# Minibinder variants against an anti-sigma factor antagonist

Target, an anti-sigma factor antagonist from Streptomycetaceae: MDDEFDITSVCDAGGETVLAVSGEVDVATGELLHRRLAQVLAHRRDLVVDLSAVTFFDCSGLRVLMAARRRAALAGVGLRLRGLSPSVERVLRFTRLRSVFTVDPEPASRVRALAARPGRRPPGGPGLAHSA

Starting design, a 77-residue minibinder: PLSPAQRERRRQLENGVHVILMVETERDPELSIEEAKEKIRETFSDPEEGVDEEERAFVLEAAEEYMEEYQRERAAA

Co-folded model of the target and the binder:
Amino acid sequence: MDDEFDITSVCDAGGETVLAVSGEVDVATGELLHRRLAQVLAHRRDLVVDLSAVTFFDCSGLRVLMAARRRAALAGVGLRLRGLSPSVERVLRFTRLRSVFTVDPEPASRVRALAARPGRRPPGGPGLAHSA
Amino acid sequence: PLSPAQRERRRQLENGVHVILMVETERDPELSIEEAKEKIRETFSDPEEGVDEEERAFVLEAAEEYMEEYQRERAAA
């Protein structure tokens, strides 16, 4: 089973910390996440929390993120979320609290893939009309 | 009596109530208990969340308790 809870962090060249969370965030693992977020925020570096690999998330996890938001504000550092998995997205939508967080935009590759539908010719392209 | 899974479910629902009302009272410090309960009722009426009637009663009670404490602390400040 690959749903084990894990937290990893890296500090990139810009001085920003990226904390990646994977697995299930519940009452018990949320306490571990809470402690790790407090430790990282004590370093007073801007923080991105990557939630793309979270397979379970409930309001216990939401409370942890809200506590991190308050702690970041008190420390004067930025907090952003990245990669909301379906479980996280559902809770934020259900509670109507997505707007209280700063969420990184979706990757450009997803937007580009939707615009460039495979197997279709662009209608009315000047070059295509001349070569035909 | 509640099973361990039911107690954990109640705790997570209560956490949701607290976070929602913390934000709502930040936006409207004059929020009344009845307004808070209505916001909670609407939130936990989503059929996809599978909140049963006992859980709905629980979240409304939790909302009332939260608002009573909020108003008590606000009056003391």
């Amino acid at each position: 089973m690959d749903d084990e809870f894990d937290i990893t962090s890296v500090c990139d060249a810009g001085g920003e910390t990226v904390l990646a969370v994977s697995g299930e965030v519940d009452v018990a693992t949320g306490e571990l996440l809470h402690r790790r977020l407090a430790q990282v925020l004590a370093h007073r570096r801007d923080l991105v929390v990557d939630l793309s690999a979270v397979t379970f998330f409930d309001c216990s996890g939401l409370r942890v993120l809200m506590a991190a938001r308050r702690r970041a504000a008190l420390a004067g550092v930025g907090l952003r979320l990245r990669g909301l998995s379906p479980s996280v997205e559902r809770v934020l939508r259900f509670t109507r609290l997505r707007s209280v967080f700063t969420v990184d935009p979706e990757p450009a590759s997803r937007v580009r893939a939707l615009a460039a539908r495979p197997g279709r010719r662009p209608p009315g392209g000047p070059g295509l009309a001349h070569s035909a | 009596p509640l099973s361990p899974a039911q107690r954990e479910r109640r705790r997570q629902l209560e956490n949701g109530v607290h976070v929602i009302l913390m934000v709502e009272t930040e936006r409207d410090p004059e929020l009344s208990i009845e307004e808070a309960k209505e916001k909670i009722r609407e939130t936990f009426s989503d059929p996809e969340e599978g909140v049963d009637e006992e859980e709905r009663a629980f979240v409304l009670e939790a909302a009332e308790e939260y608002m009573e404490e909020y108003q008590r602390e606000r009056a003391a400040a």

## The site

Binder helix 1 lies across a largely helical patch of the target. Its Q12 and N15 meet the target's D58, C59, S60 and R63, while its V19, I20, M22 and V23 cover a mostly nonpolar surface around the target's L62, M66, T95 and L97. The binder's T43 and F44, in helix 2, and E49, in the following loop, gather around target F94.

All structures and binding changes here are computational predictions, with nothing measured. Each variant is made from, and compared with, the working design, meaning the best one so far.

## Helix 1 and the loop beside target F94

Q12→K, in helix 1, sharply lowers predicted affinity. Glutamine rests against target D58 and hydrogen bonds to the backbone of target C59, whereas the lysine variant has no reliable pose. Lysine may be too long for this spot, despite the nearby negative charge.

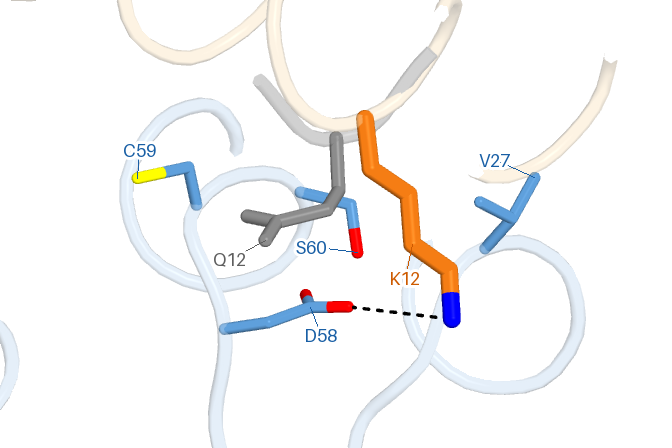
Q12→K, with the old side chain in gray, the new one in orange, and target V27, D58, C59 and S60 in blue. Here and below, any dashes link polar atoms that lie close in one sampled model; a bond that most other predictions lack is treated as absent in the text.

With E49→Y, in the loop, the binder's modelled hold on the target loosens. Glutamate forms a salt bridge with target R90 and leans on target F94. Tyrosine replaces it with a bulky ring whose placement is uncertain.

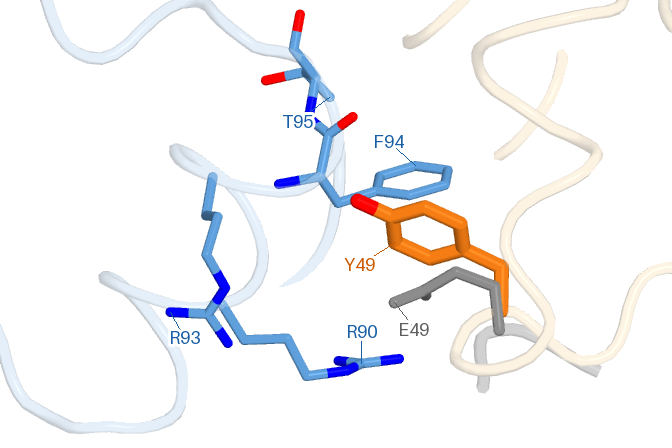
E49→Y, overlaid on the earlier pose, with target R90, R93, F94 and T95.

Relative to the working design, G16→M in helix 1 is predicted to bind worse. Glycine only grazes target C59. The variant cannot be placed with confidence, but there may be too little room for methionine.

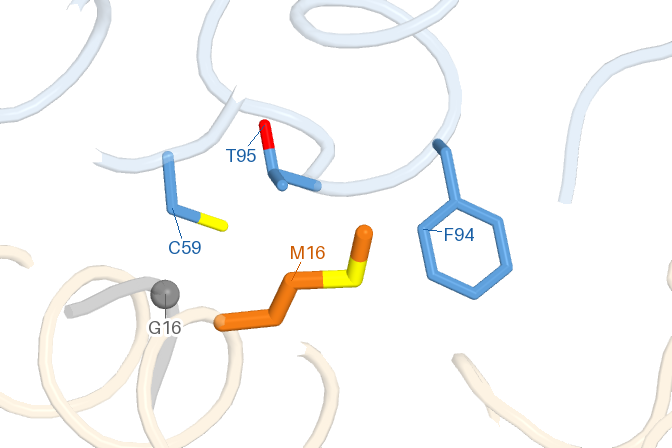
G16→M with target C59, F94 and T95.

E8→I, early in helix 1, is computed to destabilize binding. Glutamate sits near the like charge of target D26, so removing it might have helped. The variant's pose is uncertain, and the contacts do not explain the loss.

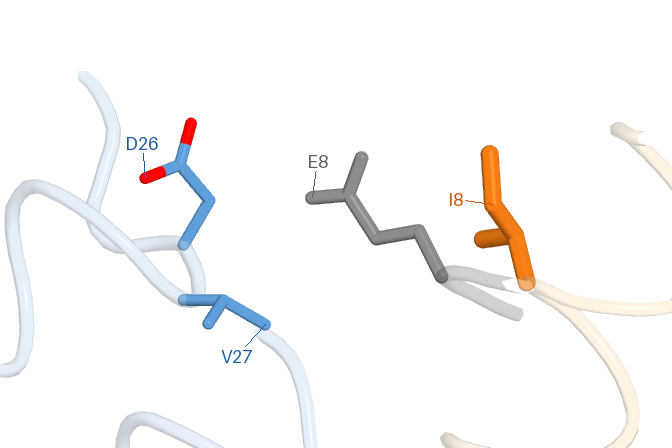
E8→I with target D26 and V27.

D46→Y, in the loop, sends predicted affinity far down. Aspartate makes only glancing contact with target F94, and no dependable pose emerges with tyrosine. Aspartate often supports loop turns, so its role may be structural.

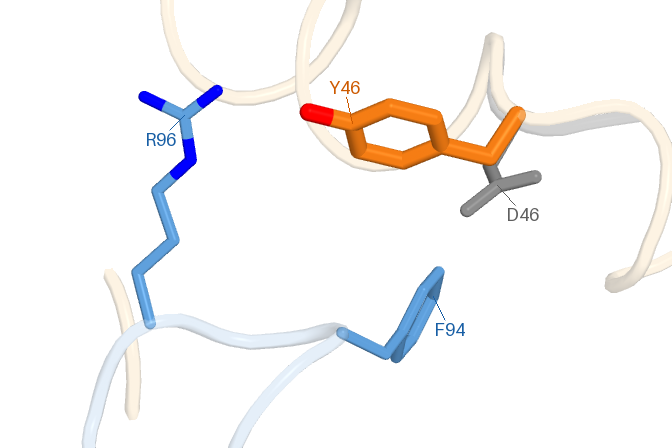
D46→Y, overlaid on the earlier pose, with target F94 and R96.

With Q12→N, the modelled hold tightens greatly. Asparagine keeps the contact with target D58 and the hydrogen bond to the target C59 backbone, and now also packs against C59. The shorter amide probably fits more snugly. Elsewhere, binder E8 is no longer close to target D26, and binder N15 loses its hydrogen bond to target S60. This variant becomes the working design.

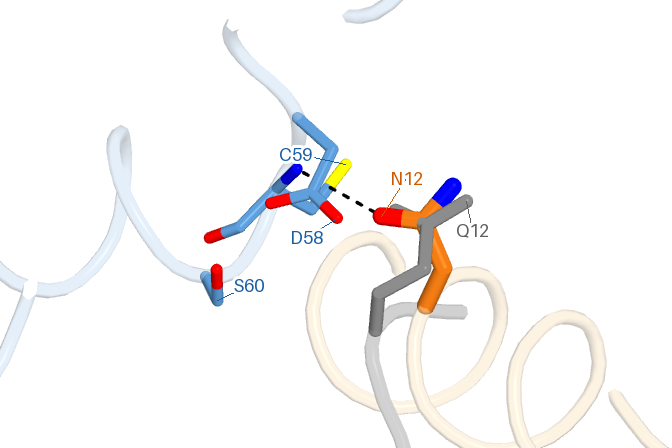
Q12→N with target D58, C59 and S60.

Against this new working design, N12→D is expected to bind worse. Aspartate preserves asparagine's packing and backbone hydrogen bond but sets a negative charge beside target D58. With shape nearly unchanged, repulsion is the likely cause.

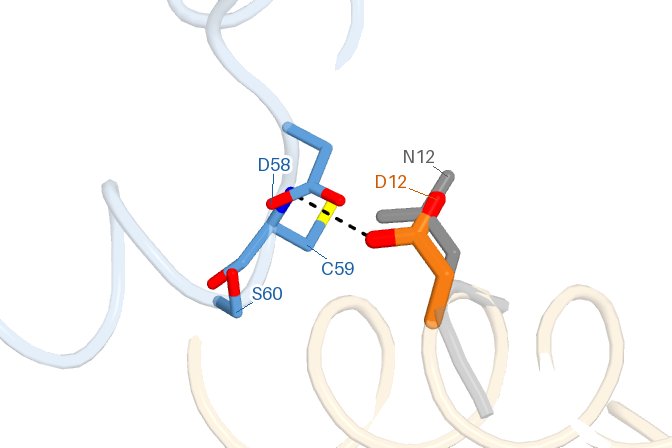
N12→D with target D58, C59 and S60.

## Helix 2 and the adjoining loop

The computed verdict on E49→F is that it destabilizes binding. Phenylalanine still touches target F94, but the salt bridge to target R90 is gone, and binder F44 loses its own contact with that target ring. As with tyrosine, an aromatic side chain may disturb the local packing.

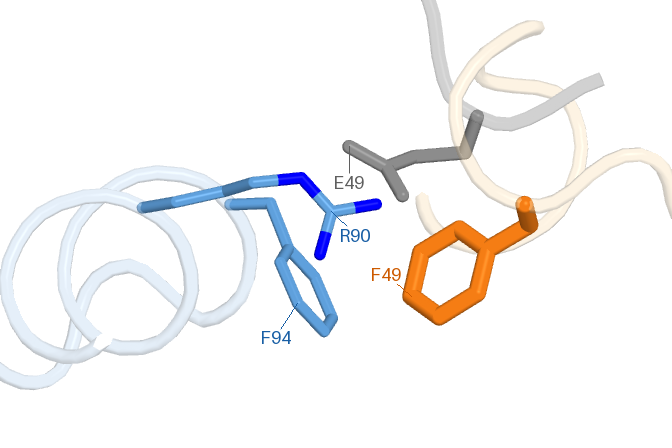
E49→F with target R90 and F94.

T43→D, in helix 2, brings a large drop in predicted affinity. Threonine lies against target F94, while the variant has no trustworthy pose. A carboxylate is probably costly to shield from water beside a nonpolar ring.

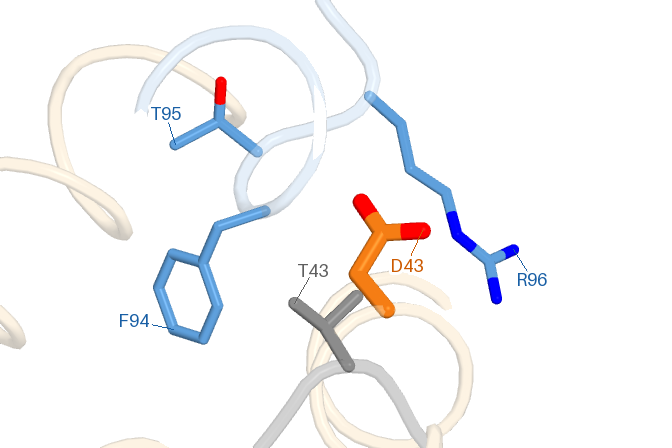
T43→D with target F94, T95 and R96.

With K37→L, also in helix 2, the predicted hold weakens. Neither residue contacts the target consistently, so the interface offers no explanation.

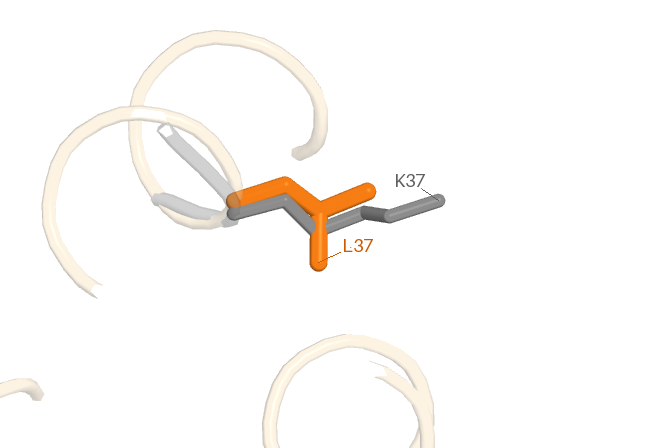
K37→L, with the old binder overlaid on the new pose and no target residue near enough to draw.

## Along helix 1 and at the interface rim

G16→M, now in the design carrying N12, is predicted to bind far worse. Glycine's faint contact with target C59 again gives way to an uncertain pose, consistent with a gap too narrow for methionine.

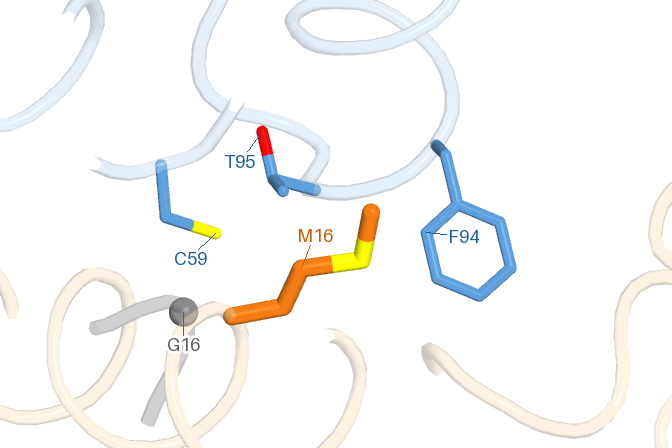
G16→M beside target C59, F94 and T95.

G16→R is computed to be strongly destabilizing for binding. It puts a long, charged side chain where glycine just brushes target C59, and no convincing pose results. Bulk is the likely problem it shares with methionine.

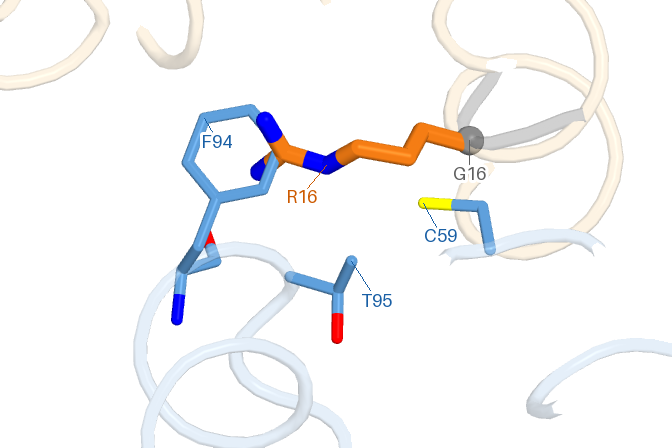
G16→R, overlaid on the earlier pose, with target C59, F94 and T95.

R27→Y, late in helix 1, lowers predicted affinity. Arginine skims target S99 and V100, and tyrosine skims target R69 and V100. Binder H18 gains a hydrogen bond to target R63, so the contacts give no clear reason for the decline.

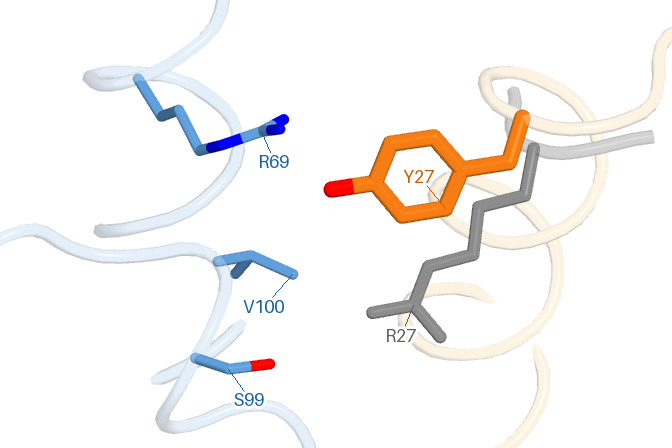
R27→Y with target R69, S99 and V100.

With E49→Q, the modelled hold is essentially unchanged, and the working design keeps glutamate. Glutamine stays against target F94 without the salt bridge to target R90. That bridge therefore seems to contribute little, which points to ring bulk as the trouble with tyrosine and phenylalanine.

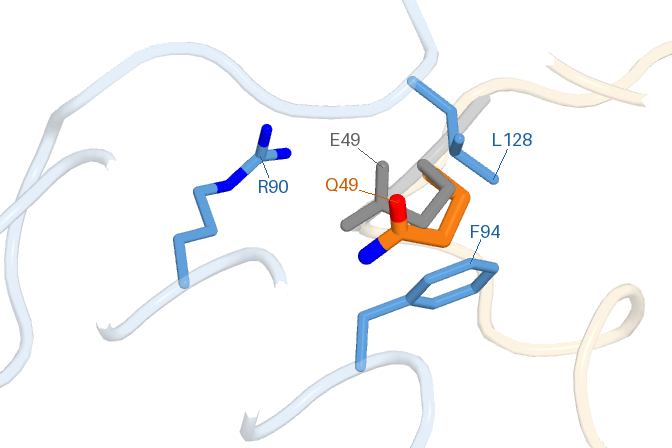
E49→Q, with the old binder overlaid on the new pose, and target R90, F94 and L128.

Relative to the working design, G16→A is predicted to bind better. Alanine packs against target C59, which glycine hardly reaches. A methyl group plausibly fills a gap too small for methionine or arginine, and alanine also favors helix formation. Binder L13 now meets target F94 and binder I20 meets target L97, although binder T43 leaves target F94 and binder E8 nears the like charge of target D58. The mutation is carried forward.

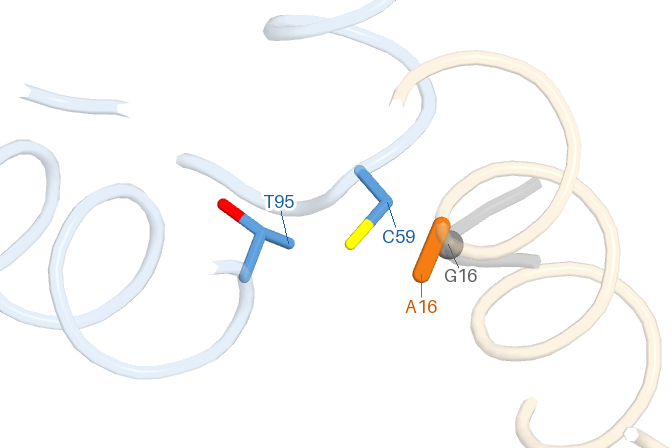
G16→A with target C59 and T95.

V19→L, in helix 1, is computed to be about neutral for binding and is not kept. Valine sits among target L62, R63, M66 and L97, and leucine retains all but the last. Contacts of binder A16 with target C59 and binder T43 with target T95 also disappear. The patch seems to accept a larger aliphatic side chain without rewarding it.

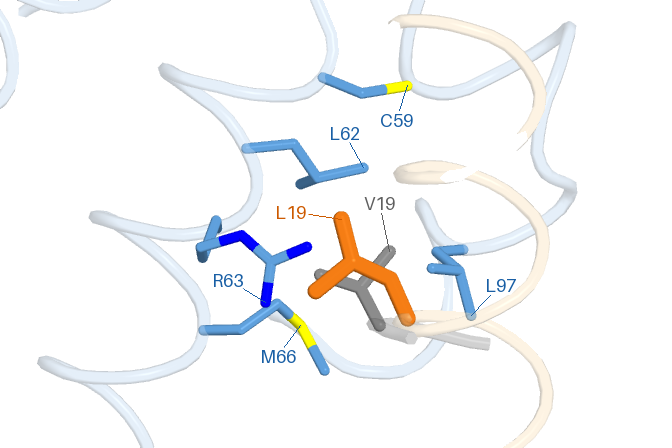
V19→L with target C59, L62, R63, M66 and L97.

## Helix 3 and the loop near target R96

V59→M, in binder helix 3, raises predicted affinity and joins the working design. Neither side chain has a lasting contact with the target. Binder E49 gains a salt bridge to target R96 and leaves target F94, while binder T43 loses contact with target T95. Repacking within the binder may shift the loop, but the contacts do not establish the cause.

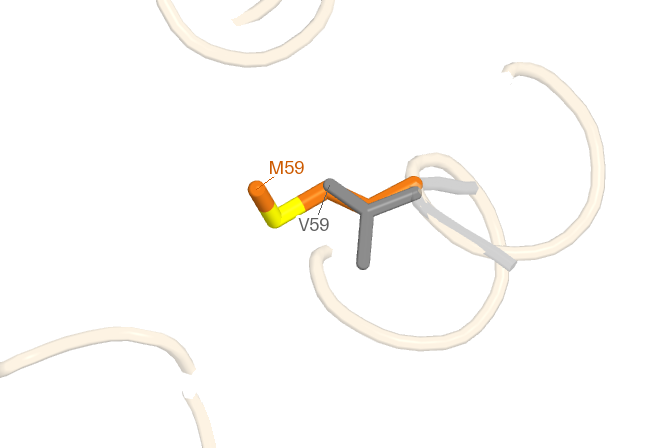
Binder V59→M, with no target residue near enough to draw.

With E49→V, the predicted hold stays about the same, and glutamate remains. Valine trades the salt bridge to target R96 for packing against target F94, apparently an even exchange.

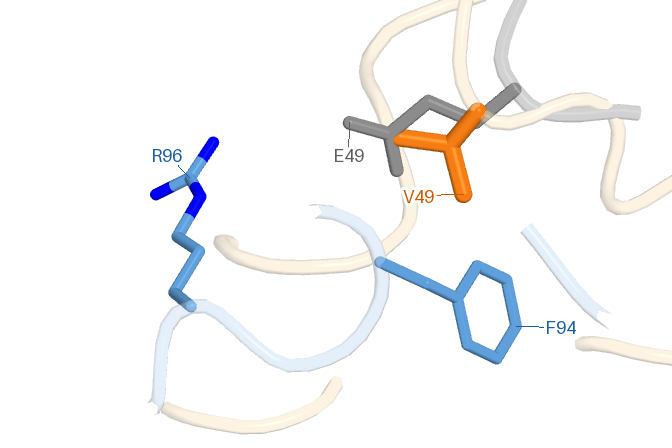
E49→V with target F94 and R96.

E49→R is expected to bind about as well as the working design and is not adopted. The salt bridge to target R96 becomes a like-charge pairing, but arginine packs against target F94 and R96 and hydrogen bonds to the backbone of target R93 and F94. Binder V23 also reaches target M66, while binder N12 loses its packing with target D58. These gains and losses may cancel.

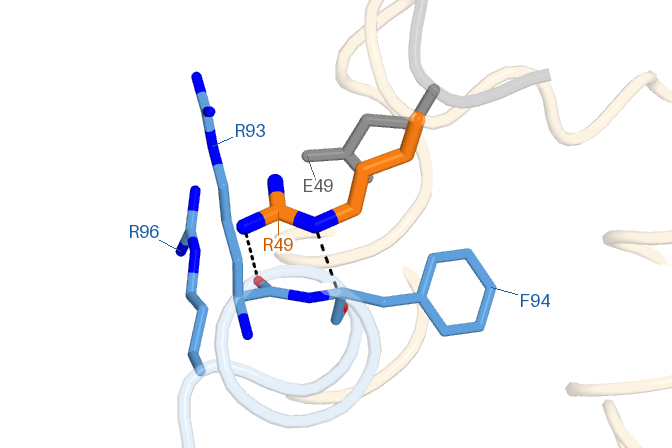
E49→R with target R93, F94 and R96.

## The whole interface

The best design carries Q12→N, G16→A and V59→M. It is predicted to bind far better than the starting design, and its interface is modelled with confidence.

Final sequence: PLSPAQRERRRNLENAVHVILMVETERDPELSIEEAKEKIRETFSDPEEGVDEEERAFMLEAAEEYMEEYQRERAAA

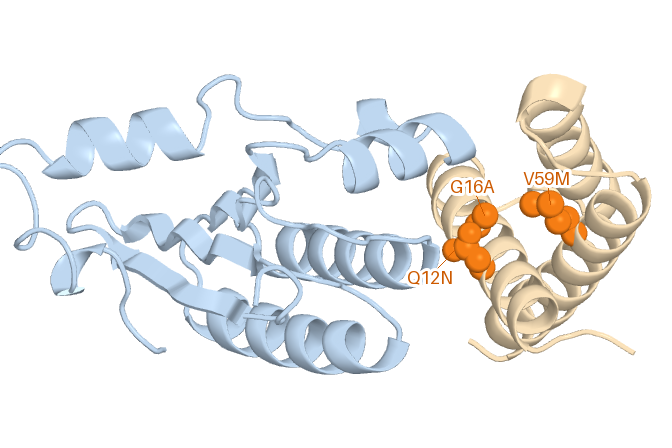
The final complex, with the target in pale blue, the binder in pale orange, and side chains that differ from the start as orange spheres.

The predictions favor a helix that fits closely around target C59. At binder position 12 they prefer a short, neutral amide that bonds to the target backbone, over glutamine, lysine or aspartate. At position 16 they prefer alanine to glycine and penalize the long methionine and arginine.

In the final model, binder V19, I20, M22 and V23 supply nonpolar cover for target L62, M66, T95, L97 and V100, and binder L13, F44 and V51 surround target F94. Binder N15 and H18 hydrogen bond to target R63, binder E26 pairs with target R69, and binder T43 and E49 engage target R96. Most of these positions are not varied, so their roles rest on the modelled structure alone.

Binder position 49 tolerates glutamate, glutamine, valine or arginine, but the predictions disfavor phenylalanine and tyrosine there. They also disfavor aspartate at 43 and the mutations E8→I, R27→Y, K37→L and D46→Y, while favoring methionine at binder position 59, so even residues with little or no target contact need to be chosen with care.